# Editing a helical minibinder against a DUF488 domain-containing protein

The starting design is a 69-residue minibinder of three helices, which lays its second helix against a largely helical surface of the target, a DUF488 domain-containing protein. Every structure and every verdict on binding here comes from computation, with no experimental measurement behind it.

Target sequence: MTDRIRTRRIHDPVSDDDGYRVLVDRVWPRGISKQAAALDEWCRELAPSTELRKWFGHDPERWQGFREAYRDELAQCPEALSRLMEQMEKGRVTLLYSASDREHNQAVVLAEVLAQEWAETMGPNESSSPVCYADQVRDTGANRG

Starting design: GSEETLRAVEAKAESLPEAEVFRMLLKAYVDFFKVEKEPKSPAQERAVRLLKGIIAILQRIFDEKRAAR

Here is the predicted structure of the unmutated complex.
Amino acid sequence: MTDRIRTRRIHDPVSDDDGYRVLVDRVWPRGISKQAAALDEWCRELAPSTELRKWFGHDPERWQGFREAYRDELAQCPEALSRLMEQMEKGRVTLLYSASDREHNQAVVLAEVLAQEWAETMGPNESSSPVCYADQVRDTGANRG
Amino acid sequence: GSEETLRAVEAKAESLPEAEVFRMLLKAYVDFFKVEKEPKSPAQERAVRLLKGIIAILQRIFDEKRAAR
């Protein structure tokens, strides 16, 4: 997984290496103030639906079903995903979650999705990044020096 | 111009698997966010309008491919 995205529990101490800190819980976690969380963004839009979260209930037997359903929900949110990918160009993005299970939570799935799409669309190379149609548009009509 | 670019995007997206169309859509949004932040000018406004058109086309084609699976 690229070093541009990682997951941490929101209750872990804030780290200087966190970069852009994004909470992906729909409901504010208990036991932490907004000041202490030091968020750059509270992204409810990318949190699992309430229905899916309740269905999952952190049941290990439902983990694979949760992953599949949540990926389908994320496929309906290209704008929000792209906003985080733009932040990943600028530096590390840390996805925060409140769940006690560090391995089976929504932030893990979201980080996998972002890492995969980053590797296939954006990449780390500053001079040979994949050309997209929008760059061609900007070259033909936008201010380019 | 713009109509030619939109037709090319549409033709390309129609020929690609769902996953590749989704990646095009994500990239188009990233480019839109970057252009949107540039100072306003006639060129910038044309680019924003074109990217909105590209996004609309890619979204429609992506949705059609998802519905077909």
């Amino acid at each position: 997984m690229t070093d541009r995205i990682r997951t941490r529990r929101i209750h872990d101490p804030v780290s200087d290496d966190d970069g852009y800190r994004v909470l992906v819980d729909r409901v504010w976690p208990r036991g932490i103030s907004k000041q202490a969380a030091a968020l750059d963004e509270w992204c409810r839009e990318l949190a699992p639906s309430t229905e899916l979260r309740k269905w999952f209930g952190h049941d290990p037997e439902r983990w694979q079903g949760f992953r599949e359903a949540y990926r389908d929900e994320l496929a309906q949110c290209p704008e929000a995903l792209s906003r985080l990918m733009e932040q990943m160009e600028k530096g590390r993005v840390t996805l925060l979650y409140s769940a006690s299970d560090r391995e089976h939570n929504q932030a893990v799935v979201l980080a996998e999705v972002l890492a995969q799409e980053w590797a296939e669309t954006m990449g780390p190379n500053e001079s040979s990044s994949p050309v997209c149609y929008a760059d061609q548009v900007r070259d033909t009509g936008a201010n380019r020096g | 111009g713009s109509e030619e670019t939109l037709r090319a995007v549409e033709a390309k997206a129609e020929s690609l698997p769902e996953a590749e169309v989704f990646r095009m859509l994500l990239k188009a949004y990233v480019d839109f966010f970057k252009v949107e932040k540039e100072p306003k000018s006639p060129a910038q406004e044309r680019a924003v309008r074109l990217l909105k058109g590209i996004i609309a086309i890619l979204q429609r084609i992506f949705d059609e491919k998802r519905a077909a699976r």

At one end of helix 2, binder Phe22, Leu25 and Leu26 gather around target Pro78, in a nonpolar patch that includes Ala75, Leu81 and Met85. Further along, binder Tyr29, Val30 and Phe33 surround target Ser82. Salt bridges flank this stripe, joining binder Arg23, Lys34 and Lys37 to target Glu117, Glu89 and Glu86, respectively. Each step edits the template, meaning the best design so far, and is judged against it.

Step 1. R23L and L50Y together are predicted to destabilize the complex severely. In the template, binder Arg23 pairs with target Glu117 and lies against Glu120 and Thr121, while binder Leu50, on helix 3, touches target Val137. The variant cannot be placed reliably, so there are no new contacts to read. Leucine cannot form the salt bridge, a plausible cost, but the larger tyrosine may also contribute.

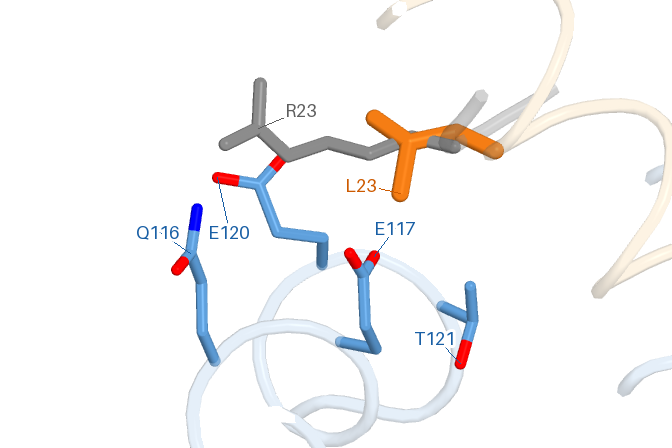
R23L is shown near target Glu117, Glu120 and Thr121, with the old side chain gray, the new one orange and the target's residues blue. Here and below, any dashes link polar atoms that lie close in one sampled model; the discussion ignores those that don't recur across predictions.

Step 2. Combining R23Y with Q59M also brings a large predicted destabilization. Binder Gln59, on helix 3, only grazes target Pro78, whereas the tyrosine removes the positive charge facing target Glu117. Again no dependable binding mode emerges. Suspicion falls on the loss of Arg23, common to both steps, though neither isolates it.

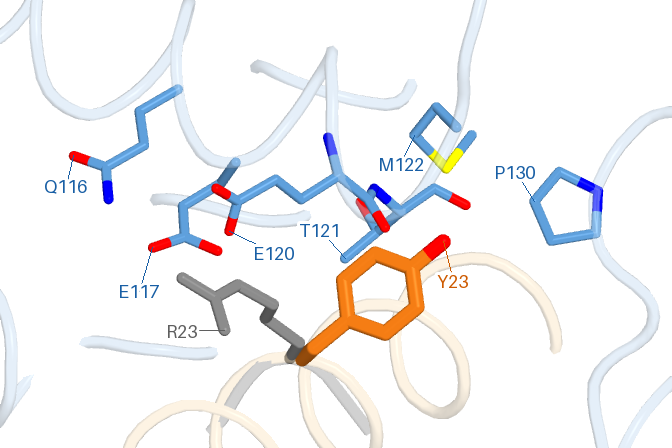
R23Y is shown near target Glu117, Glu120 and Thr121, with the variant laid onto the template's pose.

Step 3. K34R, on helix 2, is predicted to destabilize the complex. Arginine keeps the salt bridge that lysine makes with target Glu89, but neighbouring binder Phe33 loses its contact with target Glu79. The broader guanidinium group may fit this edge of the interface less well, even though the charge is the same.

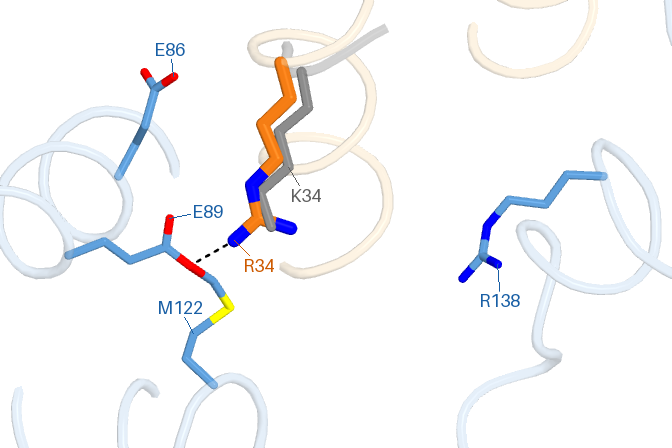
K34R is shown with target Glu86, Glu89, Met122 and Arg138.

Step 4. V30I, in the middle of the binding face of helix 2, is predicted to stabilize the complex. Valine rests on target Ser82 and Met122; isoleucine keeps both and also reaches Met85. Nearby, binder Lys27 picks up target Thr121 and binder Phe33 picks up target Glu86, while binder Leu26 gives up Met85. The extra carbon probably fills spare nonpolar space while preserving the beta-branched shape. This variant becomes the template.

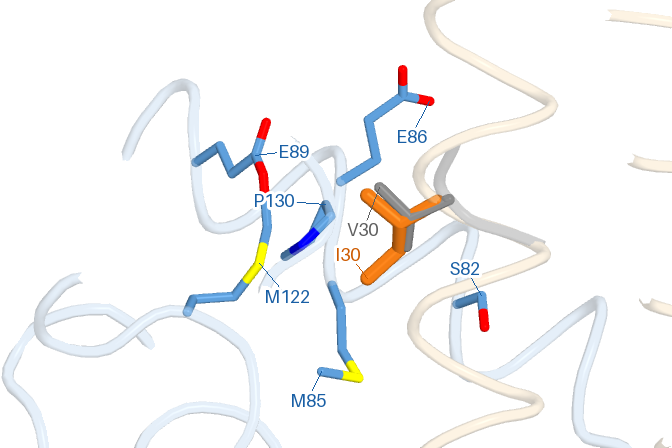
V30I is shown among target Ser82, Met85, Glu86 and Met122.

Step 5. With D31Q and K34R, the prediction is a less stable complex. Binder Asp31, on helix 2, lies against target Pro130 and Tyr133, and glutamine trades these for Val131. Arg34 still pairs with target Glu89. New contacts from binder Thr5 to target Tyr133 and from binder Leu51 to target Ala134 do not compensate. Since K34R is unfavorable alone in step 3, it may account for the loss, leaving the effect of D31Q uncertain.

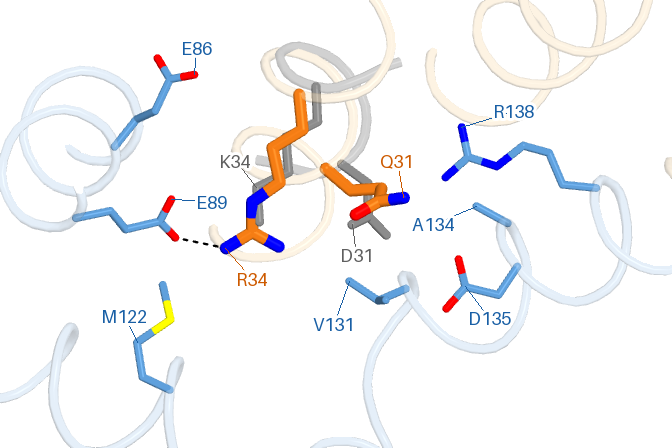
D31Q and K34R are shown with target Glu86, Glu89, Val131 and Ala134.

Step 6. The pair R23E and L26V is predicted to destabilize the complex greatly. In the template, binder Leu26 sits against target Pro78 and Glu117 and makes a backbone hydrogen bond to Ser82. The variant has no trustworthy placement. Glutamate at binder position 23 would put a negative charge beside target Glu117 and Glu120, and valine would shorten a central packing side chain, so either edit could be responsible.

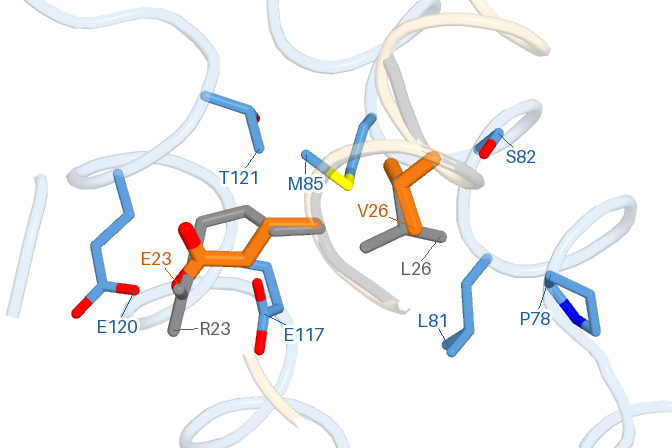
L26V and R23E are shown near target Pro78, Ser82, Glu117 and Glu120, with the variant laid onto the template's pose.

Step 7. K40P and R46E together are predicted to stabilize the complex. Binder position 40, in the loop after helix 2, has no lasting contact with the target as either lysine or proline. On helix 3, Arg46 just brushes target Gly141, and glutamate finds no regular partner. The contacts do not explain the gain. Proline might stiffen the loop, and less positive charge might suit the binder's own fold, but these are guesses. Both edits join V30I in the template.

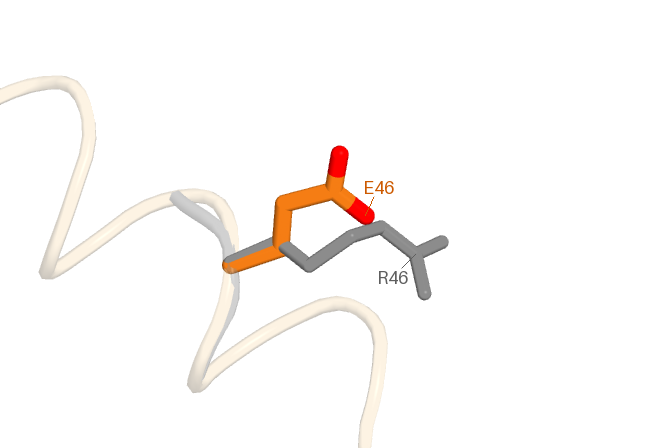
R46E is shown with the old binder laid onto the new pose and no target residue close enough to draw.

Step 8. For L26H, a large destabilization is predicted. Histidine retains leucine's contacts with target Pro78 and Glu117, adds Leu81 and Met85, and hydrogen-bonds to Ser82. Binder Phe22 also gains target Glu117, and binder Arg23 gains a salt bridge to Glu120. The interface looks richer, so the likely cost lies in the chemistry: a polar imidazole has to shed water to enter a largely nonpolar site.

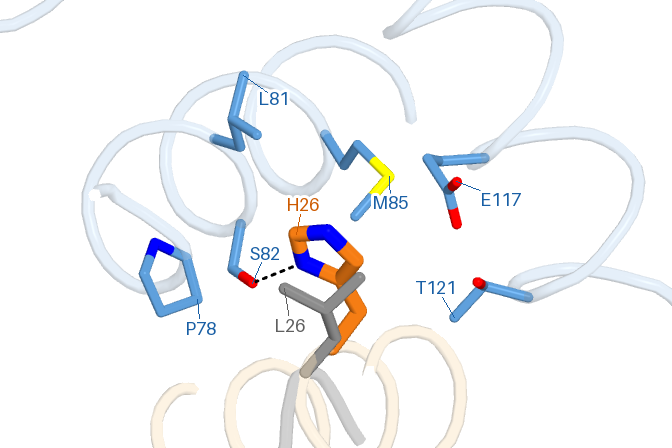
L26H is shown among target Pro78, Leu81, Ser82, Met85 and Glu117.

Step 9. R23W alone is predicted to destabilize the complex strongly. Tryptophan still lies against target Glu120, but the salt bridge to Glu117 becomes a hydrogen bond, and the binder shifts on the target. A rigid, neutral indole appears to be a poor substitute for a flexible cation beside these glutamates.

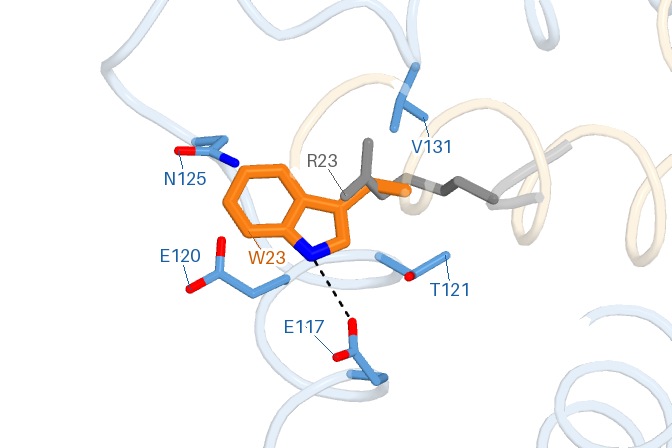
R23W is shown with target Glu117, Glu120, Thr121 and Asn125.

Step 10. A8R with K37A leaves the predicted stability about where it is. On helix 1, Ala8 has no regular target partner, and arginine only skims target Thr140. Alanine at binder position 37 gives up the salt bridge to target Glu86, but also removes a positive charge close to target Lys90, so attraction and repulsion may roughly cancel. Binder Arg23 gains a contact with target Thr121. Neither edit is kept.

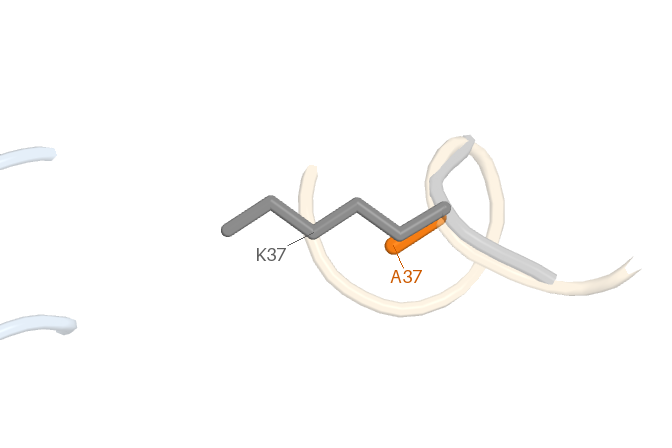
K37A is shown with the old binder laid onto the new pose, without any target residue in drawing range.

Step 11. L26F is predicted to destabilize the complex sharply. Where leucine fits between target Pro78 and Glu117, phenylalanine leaves the binder without a credible docked position. Hydrophobicity alone seems insufficient here. Taken with the histidine result, this suggests that a flat, rigid ring does not suit the space that leucine occupies.

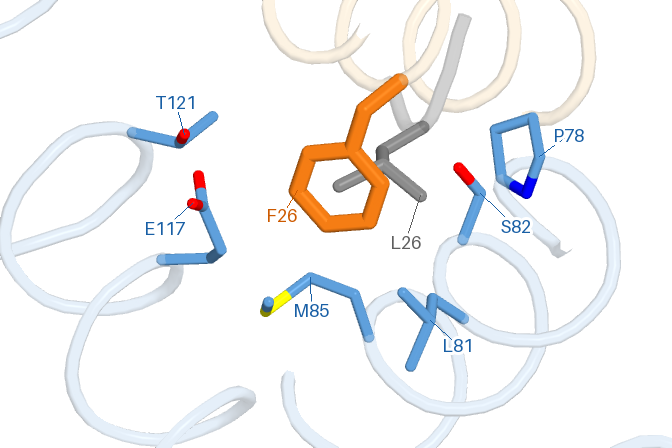
L26F is shown with target Pro78, Leu81, Met85 and Glu117.

Step 12. A large predicted destabilization follows from F22L. Binder Phe22 spans target Ala75, Pro78 and Leu81, whereas leucine reaches only Ala75. A new contact between binder Arg66 and target Gln76 does not make up the difference. The smaller side chain probably leaves too much of the nonpolar patch uncovered.

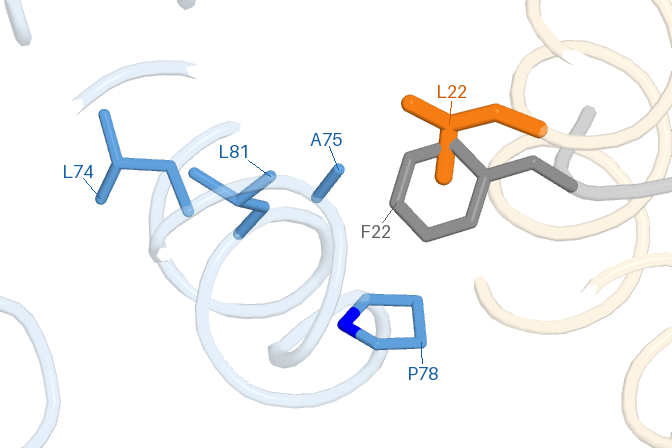
F22L is shown against target Leu74, Ala75, Pro78 and Leu81.

Step 13. R23V is predicted to destabilize the complex, though less than R23W. Valine still touches target Glu120 but cannot pair with Glu117, which now contacts binder Phe22. Both single edits at position 23 thus point to the value of the salt bridge, and the small valine may cost less because it is easier to accommodate than tryptophan.

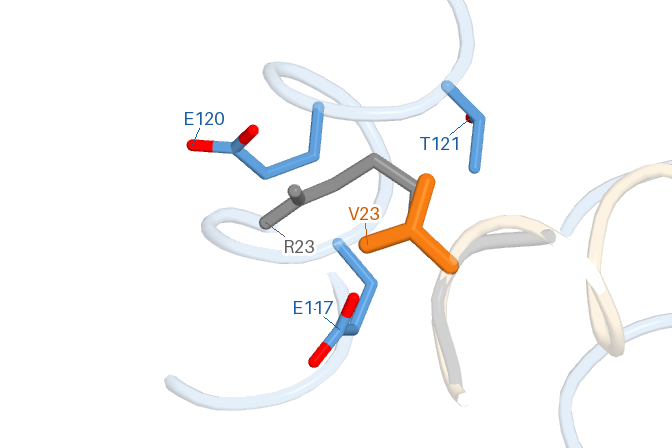
R23V is shown near target Glu117, Glu120 and Thr121, with the old binder laid onto the new pose.

Step 14. Together, A8G and A28S are predicted to destabilize the complex severely. Neither binder alanine, on helices 1 and 2 respectively, has a persistent target contact, yet the variant cannot be docked with any certainty. Lost side-chain contacts therefore offer no explanation. Glycine and serine both favor helices less than alanine does, so a weakened binder fold is a reasonable inference, with the share of each edit unknown.

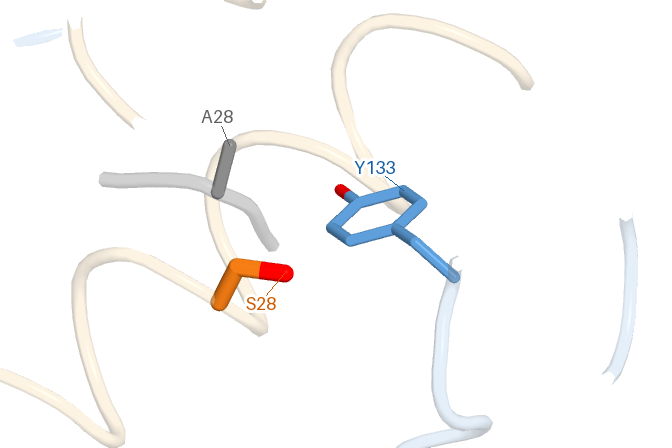
A28S is shown near target Tyr133, with the variant laid onto the template's pose.

Step 15. A43E, on helix 3, is essentially neutral for predicted stability. Neither alanine nor glutamate engages the target consistently, and the only contact gained is between binder Arg23 and target Thr121. The new carboxylate presumably faces solvent, and the template stays as it is.

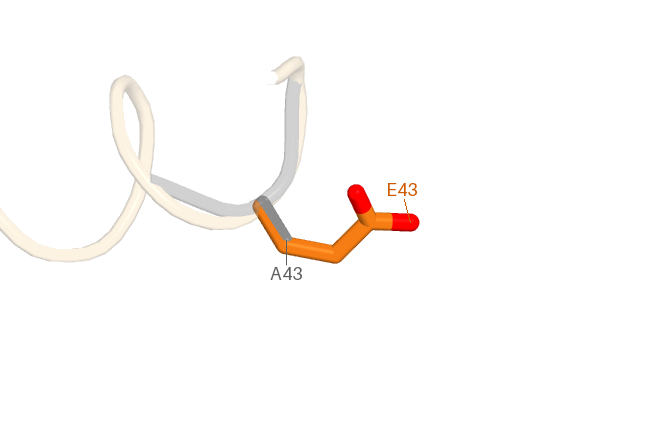
A43E is shown with the old binder laid onto the new pose and no target residue near enough to appear.

Step 16. F22M is predicted to destabilize the complex greatly. Methionine holds on to target Ala75 and Pro78 but, like leucine in step 12, loses Leu81. Both replacements are hydrophobic, which suggests that this patch needs the breadth and shape of the phenyl ring.

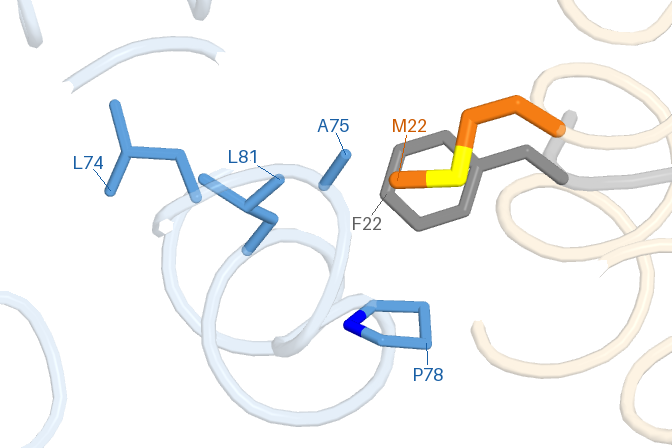
F22M is shown against target Leu74, Ala75, Pro78 and Leu81.

The best design overall is the template from step 7, which carries V30I, K40P and R46E. It is predicted to form a far more stable complex than the starting design, and its interface is modelled with confidence.

Final design: GSEETLRAVEAKAESLPEAEVFRMLLKAYIDFFKVEKEPPSPAQEEAVRLLKGIIAILQRIFDEKRAAR

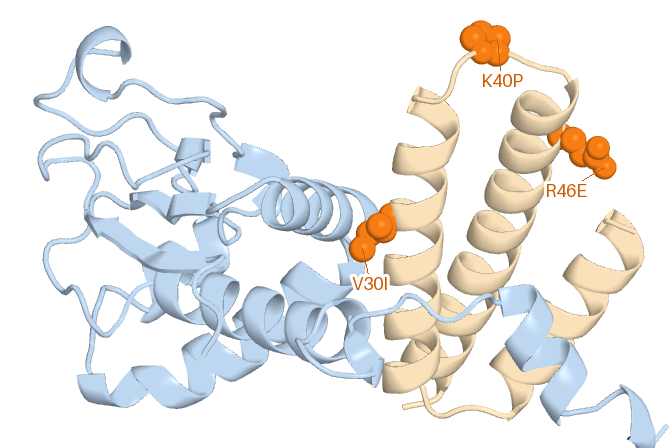
The whole final complex is shown with the target pale blue, the binder pale orange and the side chains changed by V30I, K40P and R46E as orange spheres.

Against this target, the predictions favor a helix that presents a closely fitted nonpolar stripe with positive charges along its edge. Binder position 22 does best as phenylalanine, covering target Ala75, Pro78 and Leu81. Position 26 prefers leucine to either ring tried, and position 30 prefers isoleucine to valine, apparently for its reach to target Met85. Binder Leu25, Tyr29 and Phe33 complete the stripe, and at the periphery Phe62 meets target Ala75 and Arg69 pairs with target Asp72, though no step tests these residues.

Among the charges, the predictions favor arginine at binder position 23, facing target Glu117, and lysine over arginine at 34, facing target Glu89. Binder Lys37 looks more dispensable, on the evidence of one paired edit. Away from the interface, binder Pro40 and Glu46 are favored as a pair. The changes to avoid are removing the charge at 23, replacing the ring at 22 with an aliphatic chain, putting a ring at 26, and combining glycine at 8 with serine at 28.